User: A methionine sits in a loop of this prophage protein, beside helices lined with phenylalanines and more methionines. I have an antibody Fv for that site.

Target: MVKKATKSLQFGGLTLELKITSRDVLNIEKRLGKSMMSLFMSGDGSMKLPPLNEMLIVLQGSNQTHGVSDSDILKAFGKYFDDEGHSPMELFSVLTDLFQDSGFFGKKDSASKTVLESAPVLDNQPKEDSDLL

Starting Fv: VH: QVQLVQSGAEVKKPGASVKVSCKASGYTFTNYNIHWVRQAPGQGLEWMGWINLKLGTANYAQKFQGRVTMTRDTSISTAYMELSRLRSDDTAVYYCARTPSFLLSILKPYFDYWGQGTLVTVSS VL: DIQMTQSPSSLSASVGDRVTITCRASQSVVKFLNWYQQKPGKAPKLLIYAANKLESGVPSRFSGSGSGTDFTLTISSLQPEDFATYYCQQLLLGISTFGQGTKVEIK

Folding the sequences together gives this model.
Amino acid sequence: MVKKATKSLQFGGLTLELKITSRDVLNIEKRLGKSMMSLFMSGDGSMKLPPLNEMLIVLQGSNQTHGVSDSDILKAFGKYFDDEGHSPMELFSVLTDLFQDSGFFGKKDSASKTVLESAPVLDNQPKEDSDLL
Amino acid sequence: QVQLVQSGAEVKKPGASVKVSCKASGYTFTNYNIHWVRQAPGQGLEWMGWINLKLGTANYAQKFQGRVTMTRDTSISTAYMELSRLRSDDTAVYYCARTPSFLLSILKPYFDYWGQGTLVTVSS
Amino acid sequence: DIQMTQSPSSLSASVGDRVTITCRASQSVVKFLNWYQQKPGKAPKLLIYAANKLESGVPSRFSGSGSGTDFTLTISSLQPEDFATYYCQQLLLGISTFGQGTKVEIK
């Protein structure tokens, strides 16, 4: 299977070409203020969907389409959920596809699981420099 | 080679408790979560809950809340499920099964290895 | 809680038949749906994950389809070793529910 292609998402009137590179991971984690490995962790050790603002940070950090601002993403977010009838779980599913396709988080079911096991972390302070919320 | 080896069959009276063990080998124990699933004779699979083996925190299916306790001992790579106030309809084979922890639990959201099962018979 | 309803609860088929089993979720599970095979006295064995992805070592006659609430497991040409009980499972964010199972028997 070819692994180079972006994934196209219709997002509230935008067409986003999505792909996560290792450089994108670094930039996304900087904006999140926490590891992408801990996106699904609550402070009590349970698993929950990330807050919508965190999913939007990942989405924008994955977007390869030129000229899409944080403001454009926020406008499209409203249309995606309110007008187009999508759910947070559907956006989450798109993000999981991007993680799998990236190869950064383990391309195959091998013994390289130690990369993904690093440091479960309690919830961090919300990022200070997030433009999206 | 990954293995999950469970404790042997048990016969219990109504009102008693049972504690089933699940010993893991062939992998890093705390990189995975353990789920417990039971199957009454002639019946389907019933999920009971799971334990985060690194943190020791457990989440139970609502049906079993208040009767089940899931624990682990990381020094011997063993998970435990204890079910109290047993009734005859708790007669079942009890399985442990694993999933990866953290982000991998989302990317590989399935039970890849199962224990051999532990028959618990509750009879008066 | 998400309920998973399988259909049919049992079926009889001959070697070589195409077999279709359905699973319906009470609310969308998007793609987070697995299929397991279980033979008497044995633990379940994973066949399909993420609705349509074949587990390593599973024969290509098994396939999965669907998303959202409606899912299908298909065996394109039933073999003698495929007589077993099949379960769908949703597993999402650590929480799981199984369908009640479908027993596939020799006609």
């Amino acid at each position: 299977m070819v692994k180079k292609a972006t994934k196209s998402l219709q997002f509230g009137g935008l067409t986003l070409e999505l792909k996560i590179t290792s450089r994108d991971v670094l930039n996304i984690e900087k904006r999140l203020g926490k590891s992408m490995m801990s996106l699904f962790m609550s402070g009590d050790g349970s698993m929950k969907l990330p807050p919508l603002n965190e999913m939007l940070i990942v989405l924008q950090g994955s977007n390869q389409t030129h000229g899409v601002s944080d403001s454009d993403i926020l406008k499209a977010f409203g249309k995606y959920f309110d007008d187009e009838g999508h759910s947070p779980m559907e956006l989450f599913s798109v993000l999981t596809d991007l993680f799998q396709d990236s190869g950064f988080f383990g391309k195959k079911d091998s013994a390289s699981k130690t990369v993904l096991e690093s440091a479960p972390v309690l919830d961090n302070q919300p990022k200070e420099d997030s433009d999206l919320l | 080679q990954v293995q999950l080896v469970q404790s042997g069959a048990e016969v219990k009276k109504p009102g008693a408790s049972v504690k089933v063990s699940c010993k893991a080998s062939g992998y890093t124990f705390t990189n995975y979560n353990i789920h417990w699933v039971r199957q009454a004779p002639g019946q389907g699979l019933e999920w009971m809950g799971w334990i985060n083996l690194k943190l020791g925190t457990a989440n139970y299916a609502q049906k079993f809340q208040g009767r089940v306790t899931m624990t682990r001992d990381t020094s011997i790579s063993t998970a435990y499920m204890e079910l109290s106030r047993l009734r005859s309809d708790d007669t079942a084979v009890y399985y442990c099964a694993r999933t990866p922890s953290f982000l991998l639990s989302i990317l590989k959201p399935y039970f890849d290895y199962w224990g051999q099962g532990t028959l618990v018979t509750v009879s008066s | 809680d998400i309920q998973m309803t399988q259909s049919p609860s049992s079926l009889s088929a001959s070697v070589g038949d195409r077999v279709t089993i359905t699973c319906r979720a009470s609310q969308s599970v998007v793609k987070f749906l697995n299929w397991y095979q279980q033979k008497p006295g044995k633990a379940p064995k994973l066949l399909i994950y993420a609705a349509n992805k074949l587990e390593s070592g599973v024969p290509s006659r098994f396939s999965g389809s669907g998303s959202g609430t409606d899912f299908t497991l298909t065996i394109s040409s039933l073999q003698p070793e495929d007589f077993a009980t099949y379960y769908c499972q949703q597993l999402l964010l650590g929480i799981s529910t199984f369908g009640q199972g479908t027993k596939v028997e020799i006609k």

How should I read the results?

Model: Every structure and binding outcome here is a computational estimate, and none has been measured. Numbering is sequential along each chain. Antibody residues are marked heavy or light; the rest are the target's. Each variant is compared with the working design, the best so far.

User: What about heavy Tyr32→Trp with light Leu92→Phe?

Model: The tyrosine has no steady contact, and the leucine rests on target Met89. The modelled interface holds level. The tryptophan stays unengaged, while the phenylalanine keeps Met89 and adds target Phe92, with no evident gain.

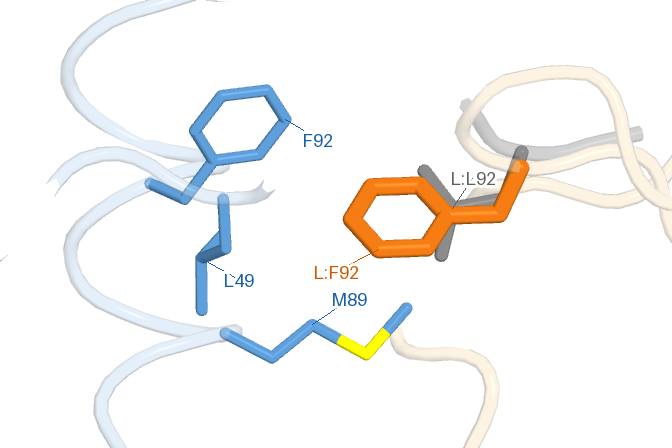
Light Leu92→Phe near target Leu49, Met89 and Phe92, with the old side chain gray, the new one orange and target residues blue. These views use one predicted model apiece and draw its polar contacts as dashes; the text follows the consensus of the predictions, so the two can differ.

User: And heavy Lys54→Ile with light Val30→Leu?

Model: The lysine makes no lasting contact; the valine lies against target Met89 and Ser93. The pair is computed to be strongly unfavorable, and no reliable pose emerges. Leucine may crowd the helix, but either mutation could be responsible.

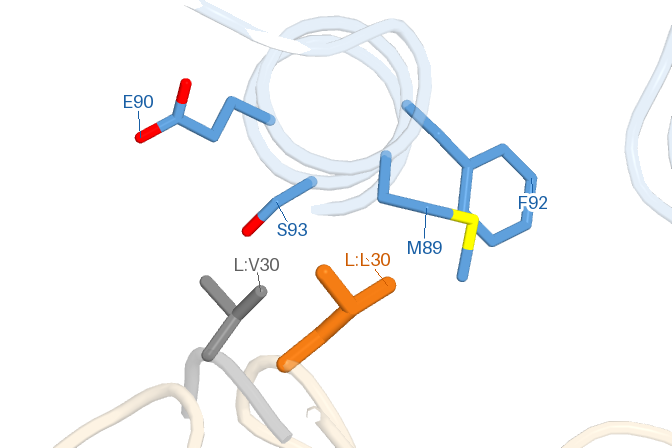
Light Val30→Leu beside target Met89, Glu90, Phe92 and Ser93.

User: What does heavy Phe102→Asn do?

Model: This CDR-H3 ring contacts target Met41 and Pro120. Replacing it is computed to be neutral. Asparagine only grazes Met37 and Leu116, and the pose moves, costing heavy Trp50 its contact with Met47 and light Lys31 its hydrogen bond to Thr96. The ring seems dispensable.

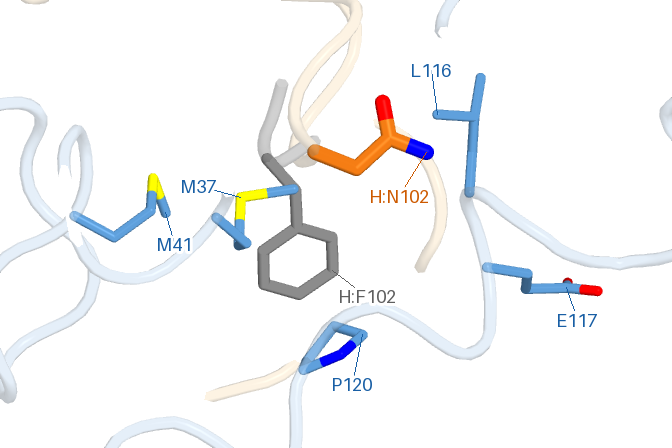
Heavy Phe102→Asn with target Met37, Met41, Leu116, Glu117 and Pro120.

User: Suppose heavy Phe102→Gly comes with heavy Leu103→Phe.

Model: Alongside that same ring, the leucine sits among target Met37, Phe40, Phe99 and Phe105. The modelled interface improves, and this becomes the working design. In a shifted pose, glycine just brushes Met41 and the new phenylalanine keeps the leucine's partners. A ring may fill this aromatic cluster better, and glycine may let the loop settle, but their contributions cannot be separated.

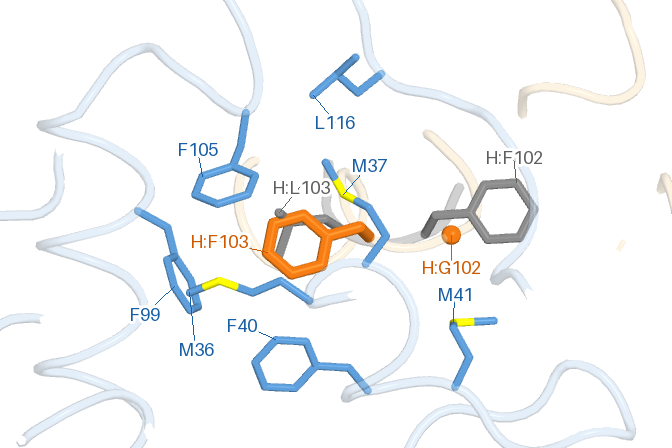
Heavy Leu103→Phe and Phe102→Gly with target Met37, Phe40, Met41, Phe99 and Phe105.

User: How about heavy Leu55→Val with light Phe32→Glu?

Model: The leucine skims target Gly43, Asp44 and Gly45, and the phenylalanine leans on Phe92 and Ser93. The modelled interface deteriorates sharply, leaving no dependable pose. Putting a charge against an aromatic surface is a plausible cause, though the valine may contribute.

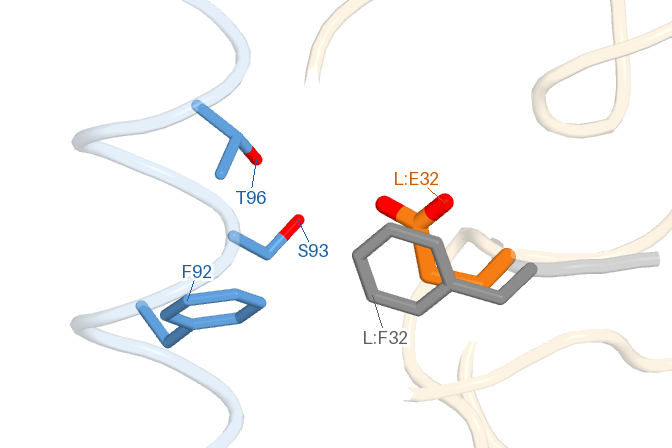
Light Phe32→Glu near target Phe92, Ser93 and Thr96.

User: Light Leu93→Met?

Model: This CDR-L3 leucine nestles against target Met47, Lys48 and Leu49. The mutation is computed to be unfavorable. Methionine keeps those partners and reaches Met89 and Phe92, but the pose shifts and heavy Trp50 and Ser105 lose Met47. Its extra reach may unseat the neighbors.

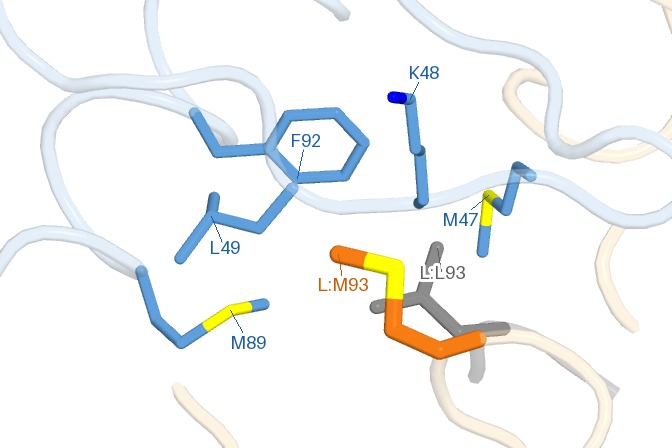
Light Leu93→Met with target Met47, Lys48, Leu49, Met89 and Phe92.

User: What happens with heavy Asn59→Asp and heavy Leu104→Phe?

Model: The asparagine grazes target Ser46, and the leucine contacts Glu117. The modelled interface is essentially unchanged, so neither is kept. Aspartate has no steady partner, while phenylalanine meets Met37, Val115 and Leu116. As the pose moves, heavy Ile106 gains Phe99 and Gln100, but contacts with Met47 and Leu49 are lost, perhaps offsetting that.

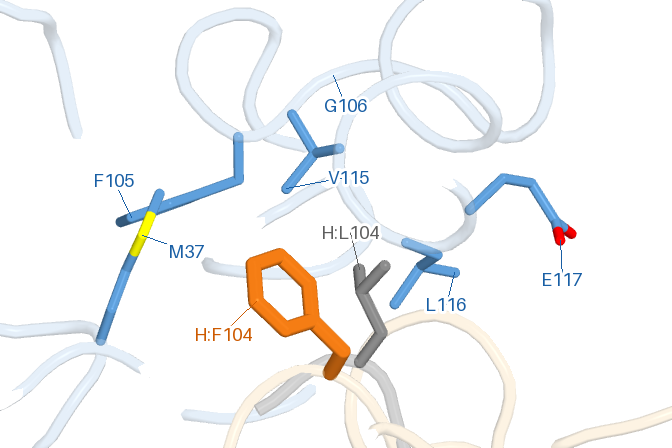
Heavy Leu104→Phe near target Met37, Val115, Leu116 and Glu117.

User: And heavy Asn31→Asp?

Model: In the working design, this CDR-H1 asparagine has no stable partner. The swap is computed to be neutral. Aspartate finds none either, so its charge probably faces solvent.

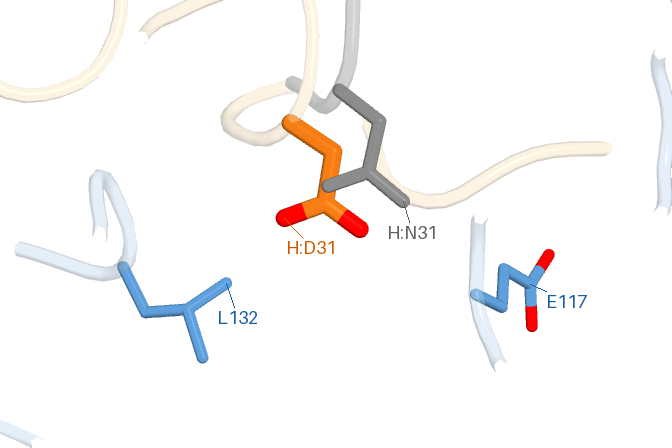
Heavy Asn31→Asp with target Glu117 and Leu132.

User: What about light Leu93→Gln?

Model: The leucine still covers target Met47, Lys48 and Leu49. Here the modelled interface deteriorates severely, and the antibody has no convincing placement. A polar amide probably suits this greasy patch poorly.

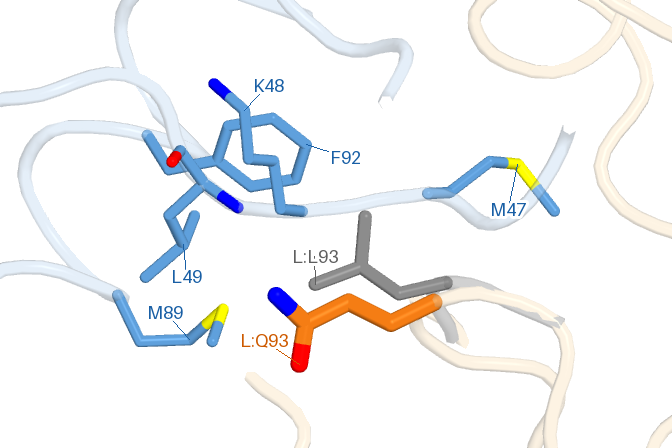
Light Leu93→Gln with target Met47, Lys48, Leu49, Met89 and Phe92.

User: How does light Phe32→Pro fare?

Model: The CDR-L1 ring rests on target Phe92 and Ser93. Changing it is computed to be unfavorable. The pose moves and proline makes no steady contact, suggesting that the ring's packing matters, though proline may also distort the loop.

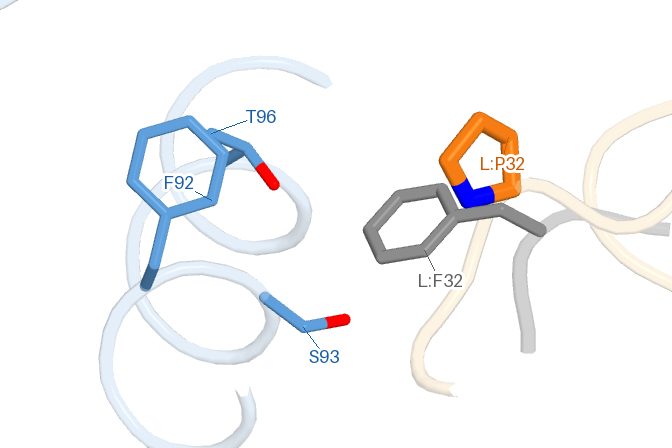
Light Phe32→Pro beside target Phe92, Ser93 and Thr96.

User: And light Leu93→Tyr?

Model: This replaces the same leucine on target Met47, Lys48 and Leu49. It is computed to be highly unfavorable, with no trustworthy pose. Tyrosine is likely too bulky and rigid for the space.

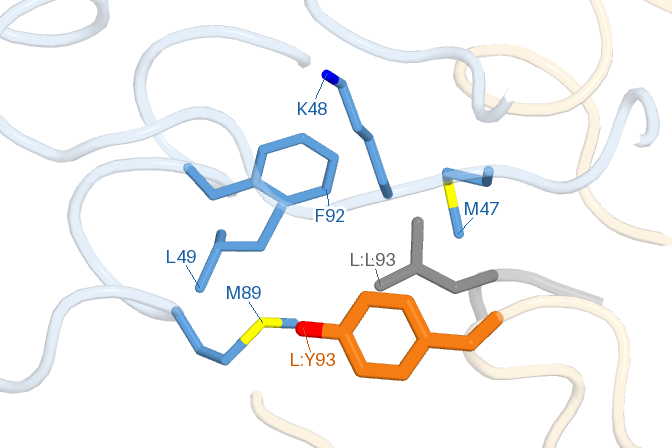
Light Leu93→Tyr against target Met47, Lys48, Leu49, Met89 and Phe92.

User: What does heavy Lys108→Ile do?

Model: This CDR-H3 lysine has no steady contact. The modelled interface improves, and the mutation joins the working design. Isoleucine packs against Gln100 and the target's own Lys108. The pose adjusts: heavy Tyr110 also reaches that lysine, heavy Leu107 gains Phe99, and heavy Leu104 trades Glu117 for Gly106, while contacts at Ser46 and Met47 loosen. Removing a positive charge near a target lysine probably helps, as may the added packing.

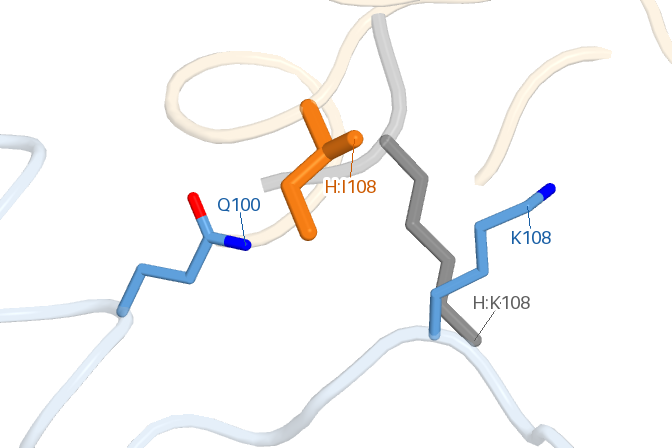
Heavy Lys108→Ile with target Gln100 and Lys108.

User: What about heavy Phe103→Trp with light Leu93→Ile?

Model: The phenylalanine now contacts target Met36, Met37, Phe40, Phe99 and Phe105; the leucine touches Met47, Lys48, Leu49 and Phe92. Together the mutations are computed to be unfavorable. Tryptophan keeps the same partners, isoleucine loses Phe92, and the shifted pose parts heavy Ile106 from Met47 and light Phe32 from Thr96. Either new shape could be the poorer fit.

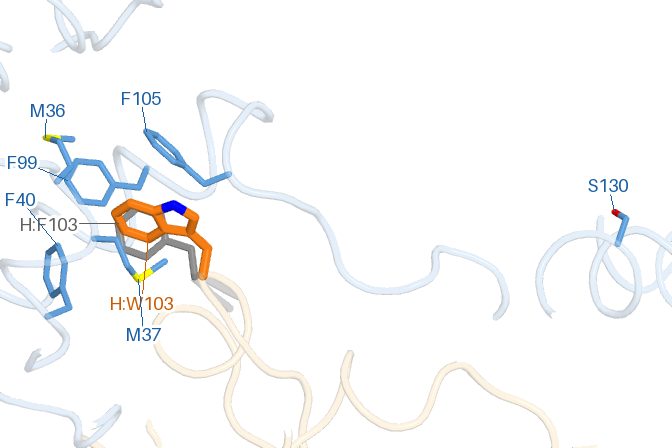
Heavy Phe103→Trp among target Met36, Met37, Phe40, Phe99 and Phe105.

User: Heavy Ile106→Ala?

Model: This CDR-H3 isoleucine bridges target Phe40, Met41, Met47 and Phe92. The modelled interface deteriorates greatly. Alanine retains only Phe40 and the pose shifts, probably because a methyl group leaves this hydrophobic hollow underfilled.

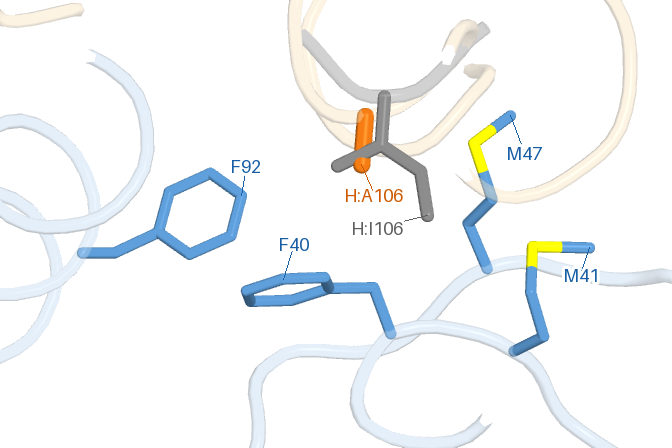
Heavy Ile106→Ala with target Phe40, Met41, Met47 and Phe92.

User: And heavy Ile106→Leu?

Model: Starting from those same isoleucine contacts, this is computed to be unfavorable, though less so than alanine. Leucine keeps every partner in a shifted pose, so the contacts do not explain the loss. Isoleucine's branching near the backbone may fit better.

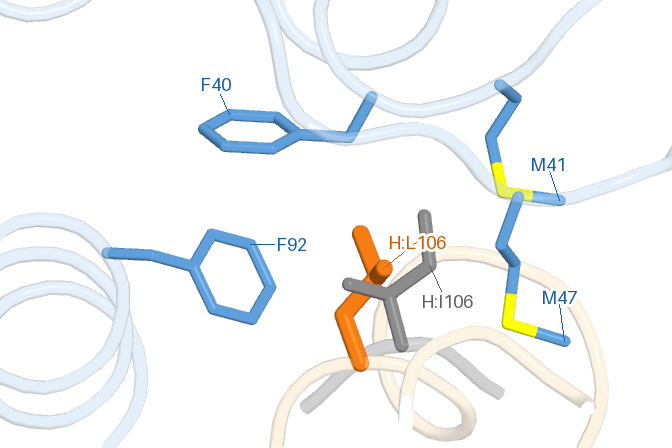
Heavy Ile106→Leu amid target Phe40, Met41, Met47 and Phe92.

User: What about heavy Asn59→Thr?

Model: This CDR-H2 asparagine only brushes target Ser46. The modelled interface stays much the same. The pose moves, but threonine touches Ser46 just as lightly, suggesting a peripheral position.

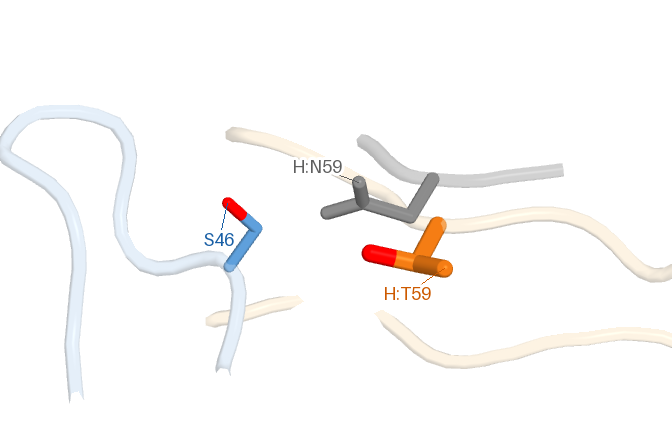
Heavy Asn59→Thr beside target Ser46.

User: Which design comes out best overall?

Model: The one carrying heavy Phe102→Gly, Leu103→Phe and Lys108→Ile, with the light chain unchanged. Its predicted binding is far better than the starting Fv's, and its modelled interface is moderately confident.

Final Fv: VH: QVQLVQSGAEVKKPGASVKVSCKASGYTFTNYNIHWVRQAPGQGLEWMGWINLKLGTANYAQKFQGRVTMTRDTSISTAYMELSRLRSDDTAVYYCARTPSGFLSILIPYFDYWGQGTLVTVSS VL: DIQMTQSPSSLSASVGDRVTITCRASQSVVKFLNWYQQKPGKAPKLLIYAANKLESGVPSRFSGSGSGTDFTLTISSLQPEDFATYYCQQLLLGISTFGQGTKVEIK

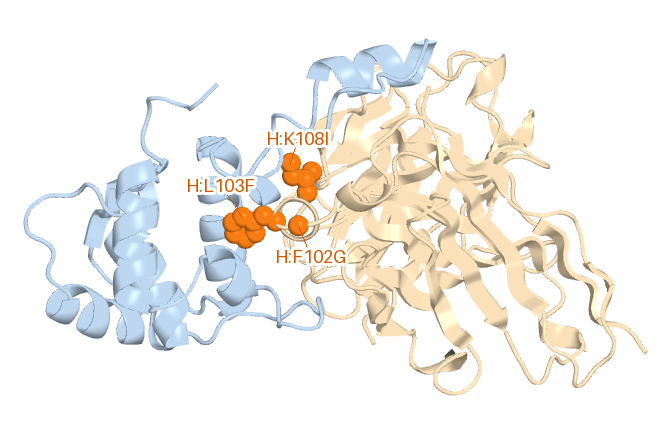
The final complex, with the target pale blue, the antibody pale orange and side chains that differ from the start as orange spheres.

User: So what does this target want from a binder?

Model: The predictions favor closely fitted hydrophobic side chains. In CDR-H3, that means isoleucine at heavy 106, between target Phe40, Met41, Met47 and Phe92, and isoleucine rather than lysine at heavy 108, beside target Gln100 and Lys108. Phenylalanine at heavy 103 occupies the cluster around Phe40, Phe99 and Phe105, though its advantage appears only together with glycine at heavy 102.

On the light chain, they favor leucine at 93 against the Met47 loop and phenylalanine at 32 against target Phe92. Salt bridges from light Lys31 to target Asp97 and from light Glu55 to target Lys108 accompany this core, though no variant tests them. Heavy 31 and 59 tolerate the small polar replacements tried.

The predictions argue against shrinking or reshaping heavy Ile106, putting a polar, longer or aromatic side chain at light 93, or removing the ring at light 32. Extra contacts alone do not ensure a better modelled interface.